The starting design is a nanobody of 119 residues, modelled against a DUF1127 domain-containing protein from Roseobacteraceae. All structures and binding effects described here are computed, not measured.

Target sequence: MSDATFRPARQGGTGLAGMFAGLRARIAARRIYVDTVRELSRLSNRELADLGLHRSAIEAAARDAAYGRV

Starting nanobody: QVQLQESGGGLVQSGGSLRLSCAASRNISSFIVMGWYRQAPGNQRELVASITSSGETNYVDSVKGRFTISRDIAENTVYLQMNSLNPEDTAVYYCKGLFYPDGGLQLYWGKGTQVTVSS

This is the structural model for those sequences.
């Protein structure tokens, strides 16, 4: 038996690193969504109107800002 | 820091048209809402039109049917097409944007562009 035919397992595989990067991106997007909904939901209707928003639009705007890539 | 750059203002005759543009100076995260505001001399600044990241639009009643807000998401640019202008539309027009660039929501204002509608 020679070591030339044996391929040892890679340390810190590239597939695992890519999975963590994807998870971190999803966590970051969720934080943007949650923070945006929380911050805007605290505003009065007058303050929202000054920003050009209806209260009913907060969740959709936050979702697209956080997750929409188009 | 984000800067908003307005362009497209000027002098136009009543009944004419102008198209305003507002572009972000840096590539940042997606906007939440962007809008156009105007201020005539002696008046308070008022919202004219807004568009959200999801594409929902809002207009003040005095411009409905005449003004159209639109966006180019890839360019982080918002447009205001102004048709059937009248002298009451004369004002400095400001762009405002709500963004989430880093650690929180931030408001940015442009420097303004003059729109003058002659009789």
């Amino acid at each position: 038996m020679s070591d030339a035919t044996f391929r040892p397992a890679r340390q810190g595989g590239t597939g695992l690193a890519g999975m963590f990067a994807g998870l971190r991106a999803r966590i970051a997007a969720r934080r943007i969504y949650v923070d945006t909904v929380r911050e805007l939901s605290r505003l009065s209707n007058r303050e929202l109107a000054d920003l050009g928003l209806h209260r009913s639009a907060i969740e959709a705007a936050a979702r697209d800002a956080a997750y929409g890539r188009v | 820091q984000v800067q908003l750059q307005e362009s497209g203002g000027g002098l136009v005759q009543s009944g004419g048209s102008l198209r305003l543009s507002c572009a972000a100076s840096r590539n940042i995260s997606s906007f939440i809402v962007m809008g156009w505001y105007r201020q005539a001399p002696g008046n308070q600044r008022e919202l004219v039109a807004s568009i959200t990241s999801s594409g929902e639009t809002n207009y003040v009643d005095s411009v409905k049917g005449r003004f159209t807000i639109s966006r180019d998401i890839a360019e982080n640019t918002v447009y205001l097409q102004m048709n059937s202008l009248n002298p009451e539309d004369t004002a400095v027009y400001y762009c405002k944007g709500l963004f989430y660039p880093d650690g929180g929501l931030q408001l940015y204002w442009g420097k303004g562009t003059q729109v003058t509608v002659s009789s």

The nanobody sits across both helix and loop. On the helical surface, its CDR3 residue Tyr100 rests against target Ile32 and Asp35, hydrogen-bonding to the latter. Binder Leu105 covers target Thr36, Glu39 and Leu40, and the binder's own Ile32, in CDR1, also meets Thr36. Around the loop, binder Tyr37 and Lys96 hydrogen-bond to the backbone of target Asp50, and binder Ser50 and Asn58 to that of target Gly52.

## Trial 1: position 98

What does Leu98Ile do in CDR3? The variant is predicted to bind far worse than the starting design, which remains the incumbent, or best design so far. Leu98 only grazes target Leu40 and Leu51, yet with isoleucine the nanobody has no reliable placement. Branching closer to the backbone may disturb the local fit, even with hydrophobicity preserved.

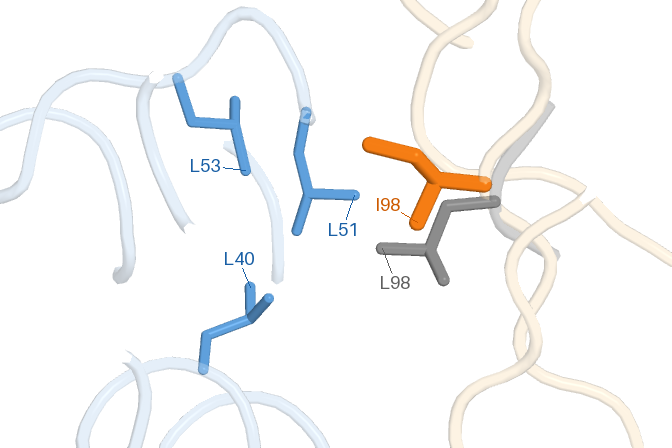
Leu98Ile, with the old side chain in gray, the new one in orange, and target Leu40, Leu51 and Leu53 in blue. The close-ups each come from a single predicted structure, whose polar contacts are dashed; only those that persist from model to model count as bonds in the text.

## Trial 2: position 56

How does Glu56Ser fare in CDR2? Predicted affinity falls, and the incumbent stays. The glutamate brushes target His54 and Ala57, whereas the shorter serine makes no lasting contact. Elsewhere, binder Ser53 loses its hydrogen bond to the backbone of target Ala61, and binder Ser54 and Leu107 stop packing against target Ala60 and Leu51, respectively. These indirect losses may matter more than the glutamate's own light contacts.

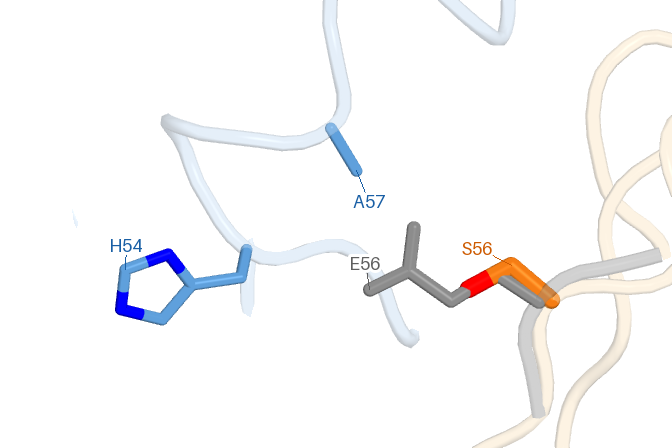
Glu56Ser beside target His54 and Ala57.

## Trial 3: positions 32, 50, 53 and 100

What follows from Ile32Ser/Ser50Gln/Ser53Met/Tyr100Leu? This is expected to be a much weaker binder and is set aside. In the incumbent, binder Ile32 meets target Thr36, the serines bond to the backbone of target Gly52 and Ala61, and Tyr100 bonds to target Asp35. The variant has no dependable pose. Leucine cannot supply tyrosine's hydrogen bond, and serine offers less nonpolar surface than isoleucine, but no single mutation can be blamed.

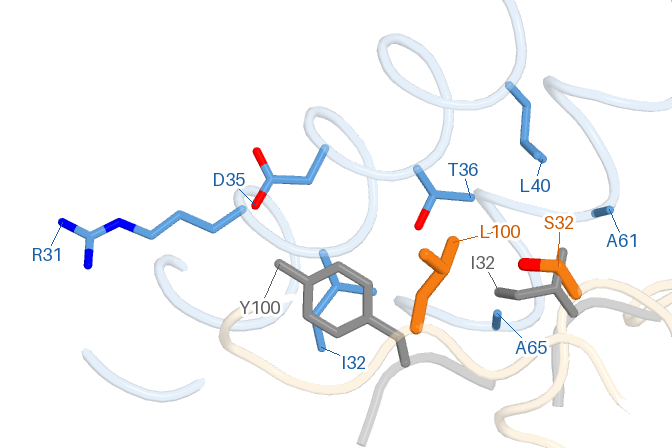
Tyr100Leu and Ile32Ser, laid onto the earlier pose, near target Ile32, Asp35 and Thr36.

## Trial 4: position 31

What happens with Phe31Ser in CDR1? The design is predicted to bind better and becomes the incumbent. Both side chains only skim target Ala65, so direct contact does not explain the gain. Neighbouring binder Ile32 now packs against Ala65, while binder Ser54 leaves target Ala60. Removing the bulky ring may let CDR1 settle differently against the helix.

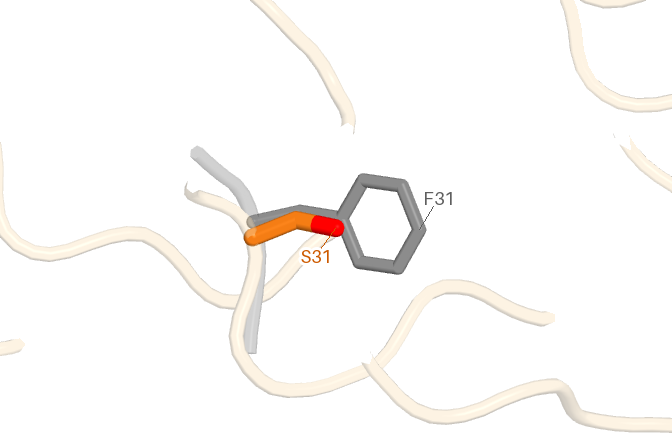
Phe31Ser, with no target residue close enough to be drawn.

## Trial 5: positions 54, 56, 101 and 107

How does Ser54Gly/Glu56Ser/Pro101Glu/Leu107Thr compare? Predicted affinity rises, and all four mutations are carried forward with Phe31Ser. Gly54 only grazes target Asp64, where serine packs, and positions 56 and 101 have no stable contact before or after. Thr107 gives up leucine's contact with target Leu51, which binder Leu98 now takes up. Binder Ile32 also loses target Ala65, and binder Ser53 loses its bond to target Ala61 and its packing against Asp64.

These changes, mostly losses, do not readily explain the gain, and no mutation can claim it alone. Glu56Ser, predicted to be harmful by itself earlier, is at least accommodated in this company.

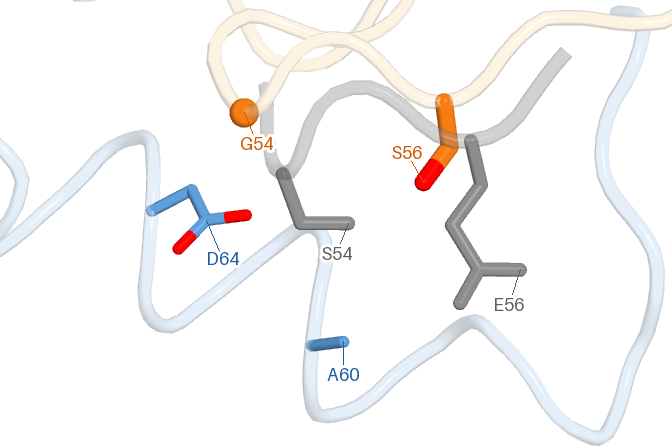
Ser54Gly and Glu56Ser with target Ala60 and Asp64.

## Trial 6: position 29

Does Ser29Met in CDR1 make a difference? Predicted affinity is about level, so the incumbent stays. Serine lightly touches target Asp64, Ala65 and Gly68, and methionine is just as loosely placed by Asp64, Ala65 and Arg69. Binder Ser53 gains a bond to the Ala65 backbone, while binder Ser50 loses packing against target Gly52. The longer side chain seems to find nowhere to bury itself.

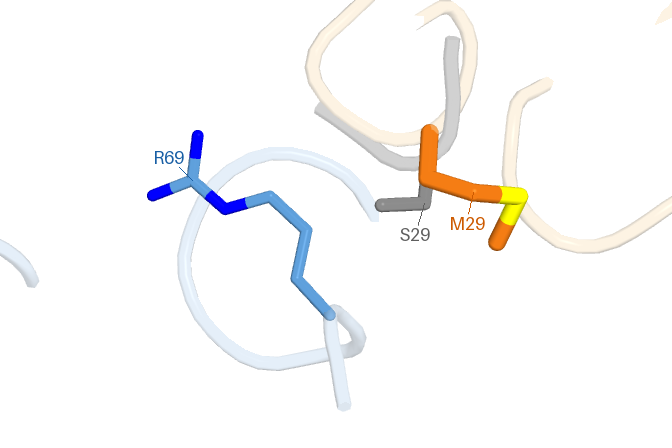
Ser29Met near target Arg69.

## Trial 7: positions 50, 53, 58 and 103

What comes of Ser50Glu/Ser53Pro/Asn58Tyr/Gly103Val? The set is predicted to be very harmful and is not kept. Of the replaced residues, only Ser50 is firmly engaged, bonding and packing with target Gly52. The variant cannot be placed with confidence. A long, charged glutamate may fit poorly against that loop's backbone, although adding proline or removing glycine could also reshape the binder's loops.

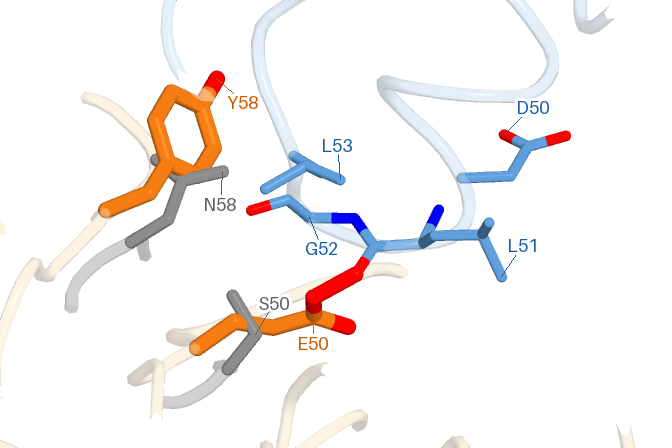
Ser50Glu and Asn58Tyr alongside target Asp50, Leu51, Gly52 and Leu53.

## Trial 8: position 105

What is the effect of Leu105Gln in CDR3? Predicted affinity falls sharply, and leucine stays. It lies across target Thr36, Glu39 and Leu40, whereas glutamine yields no convincing arrangement of the complex. A flexible side chain ending in a polar amide probably suits this partly nonpolar helical patch poorly.

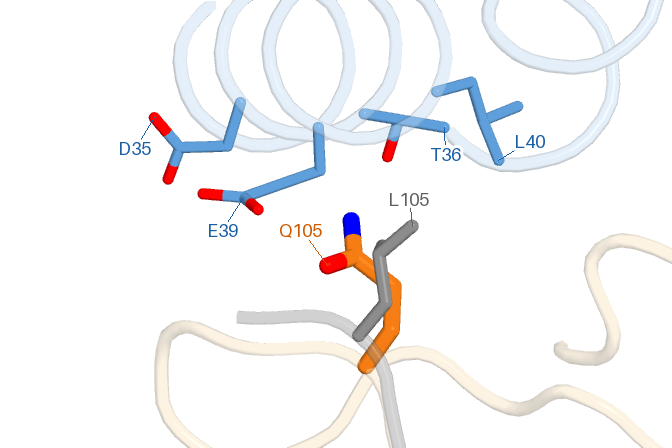
Leu105Gln with target Asp35, Thr36, Glu39 and Leu40.

## Trial 9: position 32

How does the binder respond to Ile32Met? It is predicted to bind far worse, leaving the incumbent in place. Isoleucine presses against target Thr36, but with methionine no trustworthy pose emerges. Both are hydrophobic, which suggests that isoleucine's compact, branched shape matters at this CDR1 site.

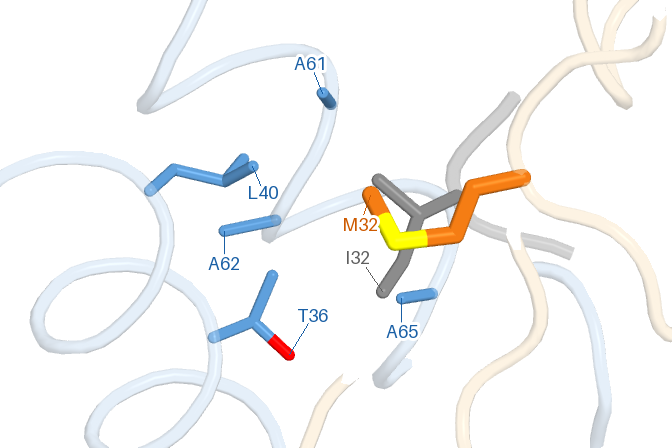
Binder Ile32Met among target Thr36, Leu40, Ala61, Ala62 and Ala65.

## Trial 10: position 105

Where does Leu105Gly lead? The variant is expected to be a far weaker binder and is dropped. Glycine removes the whole side chain that covers target Thr36, Glu39 and Leu40, and the binding geometry becomes uncertain. Lost packing and a more flexible CDR3 are both plausible causes.

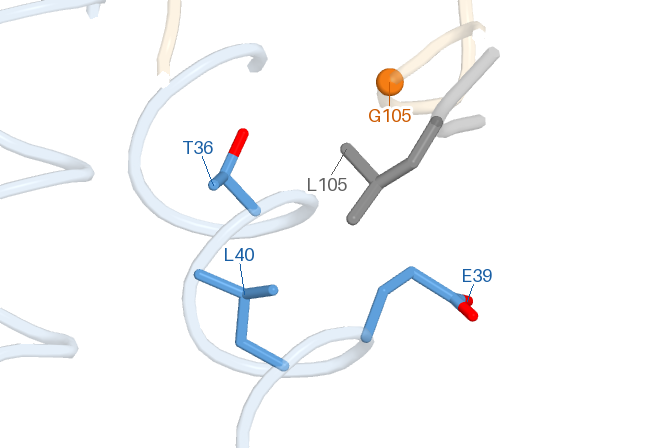
Leu105Gly, laid onto the earlier pose, beside target Thr36, Glu39 and Leu40.

## Trial 11: positions 30, 31, 54 and 98

What does Ser30Lys/Ser31Thr/Gly54Glu/Leu98Lys bring? The design is predicted to bind worse and is not adopted. Position 30 trades a faint contact with target Ala65 for packing against target Ile32, while position 31 still brushes Ala65. Glu54 packs against target Asp64 and bonds to it through its own backbone, and Lys98 keeps leucine's contact with target Leu51. Binder Val33 and Ser50 shift from target Leu53 and Gly52 to Leu51, and binder Ser53 gains a bond to Asp64.

Placing lysine by a hydrophobic residue, or glutamate by an aspartate, may cost more than the new contacts return, but the effects cannot be separated.

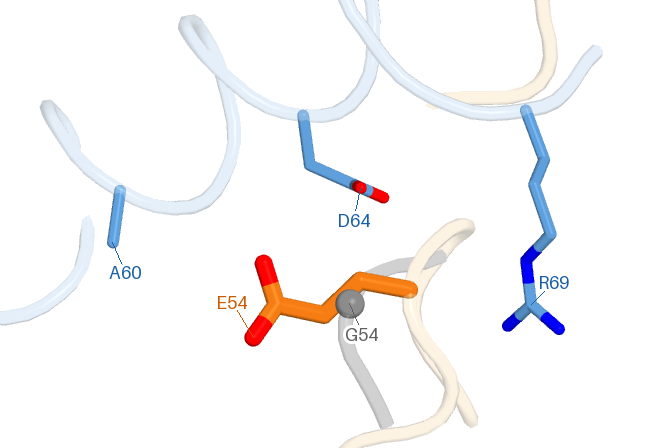
Gly54Glu near target Ala60, Asp64 and Arg69.

## Trial 12: position 54

What about Gly54Arg in CDR2? Predicted affinity falls steeply, so glycine remains. Where glycine hardly reaches target Asp64, arginine forms a salt bridge with it and packs against both it and target Arg69. Binder Leu105 also gains a backbone hydrogen bond to target Glu39. However, the new positive charge lies close to that of Arg69. Repulsion, perhaps with the cost of confining a long side chain, may outweigh the salt bridge.

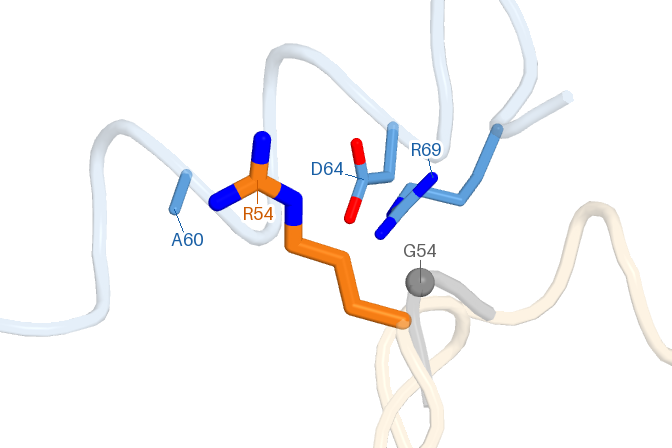
Gly54Arg with target Ala60, Asp64 and Arg69.

## Trial 13: position 32

How does Ile32Trp fare in the binder's CDR1? It is predicted to be very harmful, and isoleucine is retained. Packing against target Thr36 gives way to a complex with no well-defined pose. The large indole may not fit against the target's helices, consistent with a site that selects for shape as well as hydrophobicity.

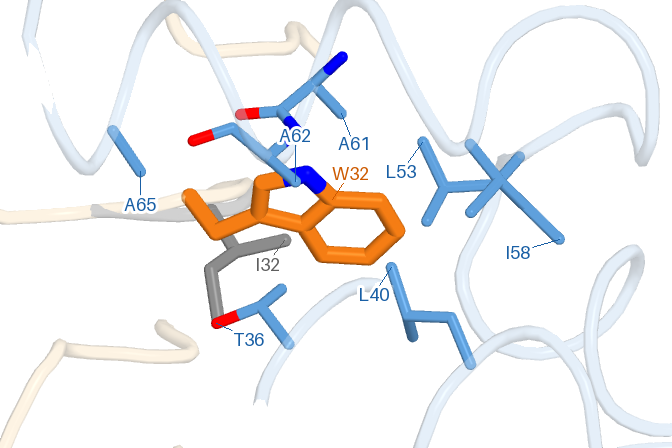
Binder Ile32Trp, laid onto the earlier pose, among target residues including Thr36, Leu40, Ile58 and Ala61.

## Trial 14: position 33

What changes with Val33Ile in CDR1? The variant is predicted to bind about as well as the incumbent, which stays. Isoleucine keeps valine's contact with target Leu53 and also reaches Leu51. Packing against target Gly52 is gained by binder Asn58 and lost by binder Ser50. These leucines appear to leave room for an extra carbon without rewarding it.

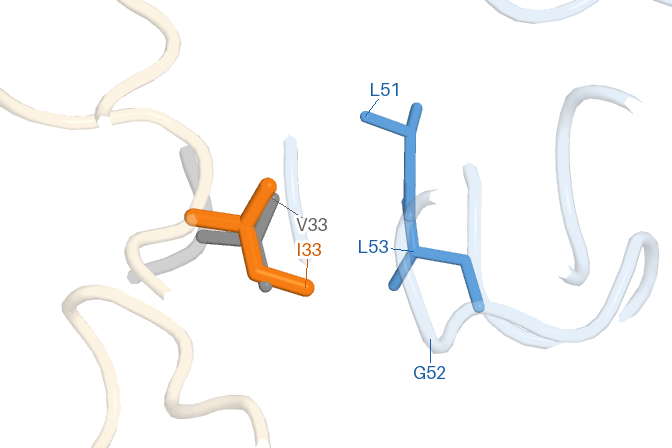
Val33Ile beside target Leu51, Gly52 and Leu53.

## Trial 15: positions 32, 33, 50 and 103

What results from Ile32Ser/Val33Ile/Ser50Trp/Gly103His? This is expected to be a much weaker binder and is discarded. The original residues meet target Thr36, Leu53, Gly52 and, faintly, Asp35, respectively, while the variant has no credible placement. Val33Ile alone is predicted to be harmless, so suspicion falls on the others. Lost packing at binder position 32 and crowding at 50 are both candidates.

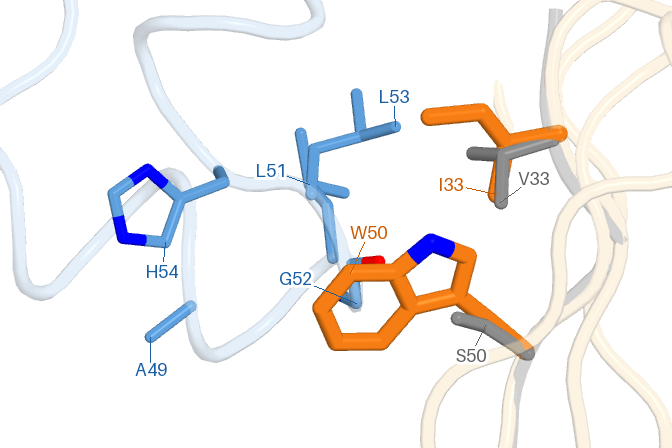
Ser50Trp and Val33Ile, laid onto the earlier pose, near target Leu51, Gly52, Leu53 and His54.

## Trial 16: position 105

How does Leu105Thr compare? It is predicted to be harmless, with no clear gain, so the incumbent stands. Threonine keeps the contact with target Glu39 but not those with Thr36 and Leu40. Binder Val33 and Ser50 move from target Leu53 and Gly52 to Leu51, and binder Ser53 packs against target Asp64. Threonine's compact branch, absent from glutamine and glycine, may preserve enough packing while the rest of the interface adjusts.

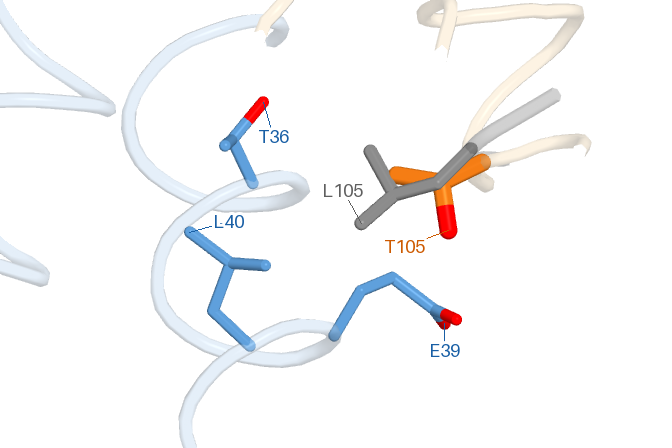
Leu105Thr with target Thr36, Glu39 and Leu40.

## Trial 17: position 50

What does Ser50Thr do in CDR2? Predicted affinity is essentially unchanged, and serine stays. The hydrogen bond moves from the backbone of target Gly52 to that of Leu51, and threonine packs against both. Binder Val33 switches from target Leu53 to Leu51, and binder Ser53 settles against target Asp64 and Ala65. A small side chain bearing a hydroxyl seems enough to hold this loop.

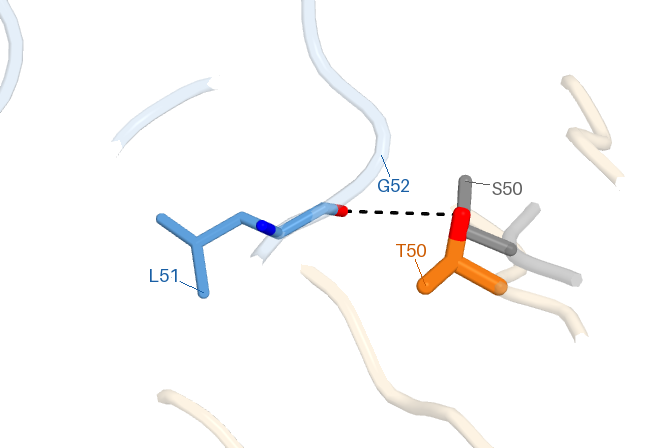
Ser50Thr beside target Leu51 and Gly52.

## The best design and what the target wants

The overall best is the design from trial 5, carrying Phe31Ser/Ser54Gly/Glu56Ser/Pro101Glu/Leu107Thr. It is predicted to bind far better than the starting nanobody, and its interface is modelled with confidence.

Final sequence: QVQLQESGGGLVQSGGSLRLSCAASRNISSSIVMGWYRQAPGNQRELVASITSGGSTNYVDSVKGRFTISRDIAENTVYLQMNSLNPEDTAVYYCKGLFYEDGGLQTYWGKGTQVTVSS

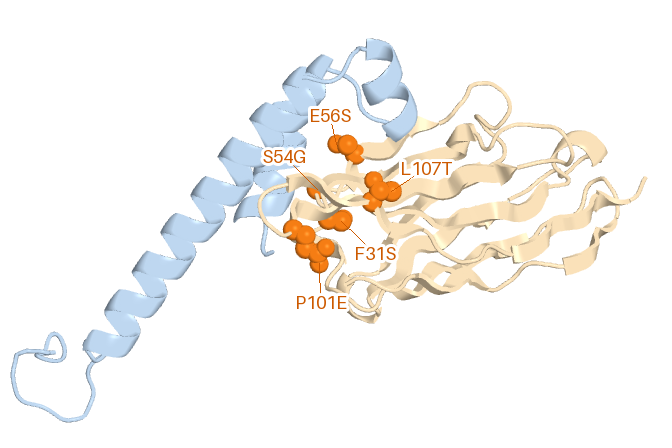
The whole final complex, with the target in pale blue, the binder in pale orange and the side chains that differ from the start as orange spheres.

On the helical surface, the predictions favor closely fitted packing. Binder position 32 prefers isoleucine against target Thr36, over methionine or tryptophan. Position 105 takes leucine across target Thr36, Glu39 and Leu40, and tolerates threonine but not glutamine or glycine. Binder Tyr100 supplies a ring against target Ile32 and a hydrogen bond to Asp35, although it is never changed alone.

Around the target's loop, the predictions favor backbone hydrogen bonds flanked by aliphatic side chains. Binder Tyr37 bonds to target Asp50, and serine or threonine at binder position 50 bonds to the loop itself. Binder Leu47 meets target Gly52, valine or isoleucine at binder position 33 meets target Leu53, and binder Leu98 meets target Leu51, a role in which isoleucine is strongly disfavored.

At the edges, the predictions favor serine over phenylalanine at binder position 31, and glycine over arginine at 54, close to target Arg69. They also caution against large residues at binder position 50 and a charge at 98, though that evidence comes only from combined mutations. Added contacts alone do not raise predicted affinity here, and shape and neighbouring charge appear to count for more.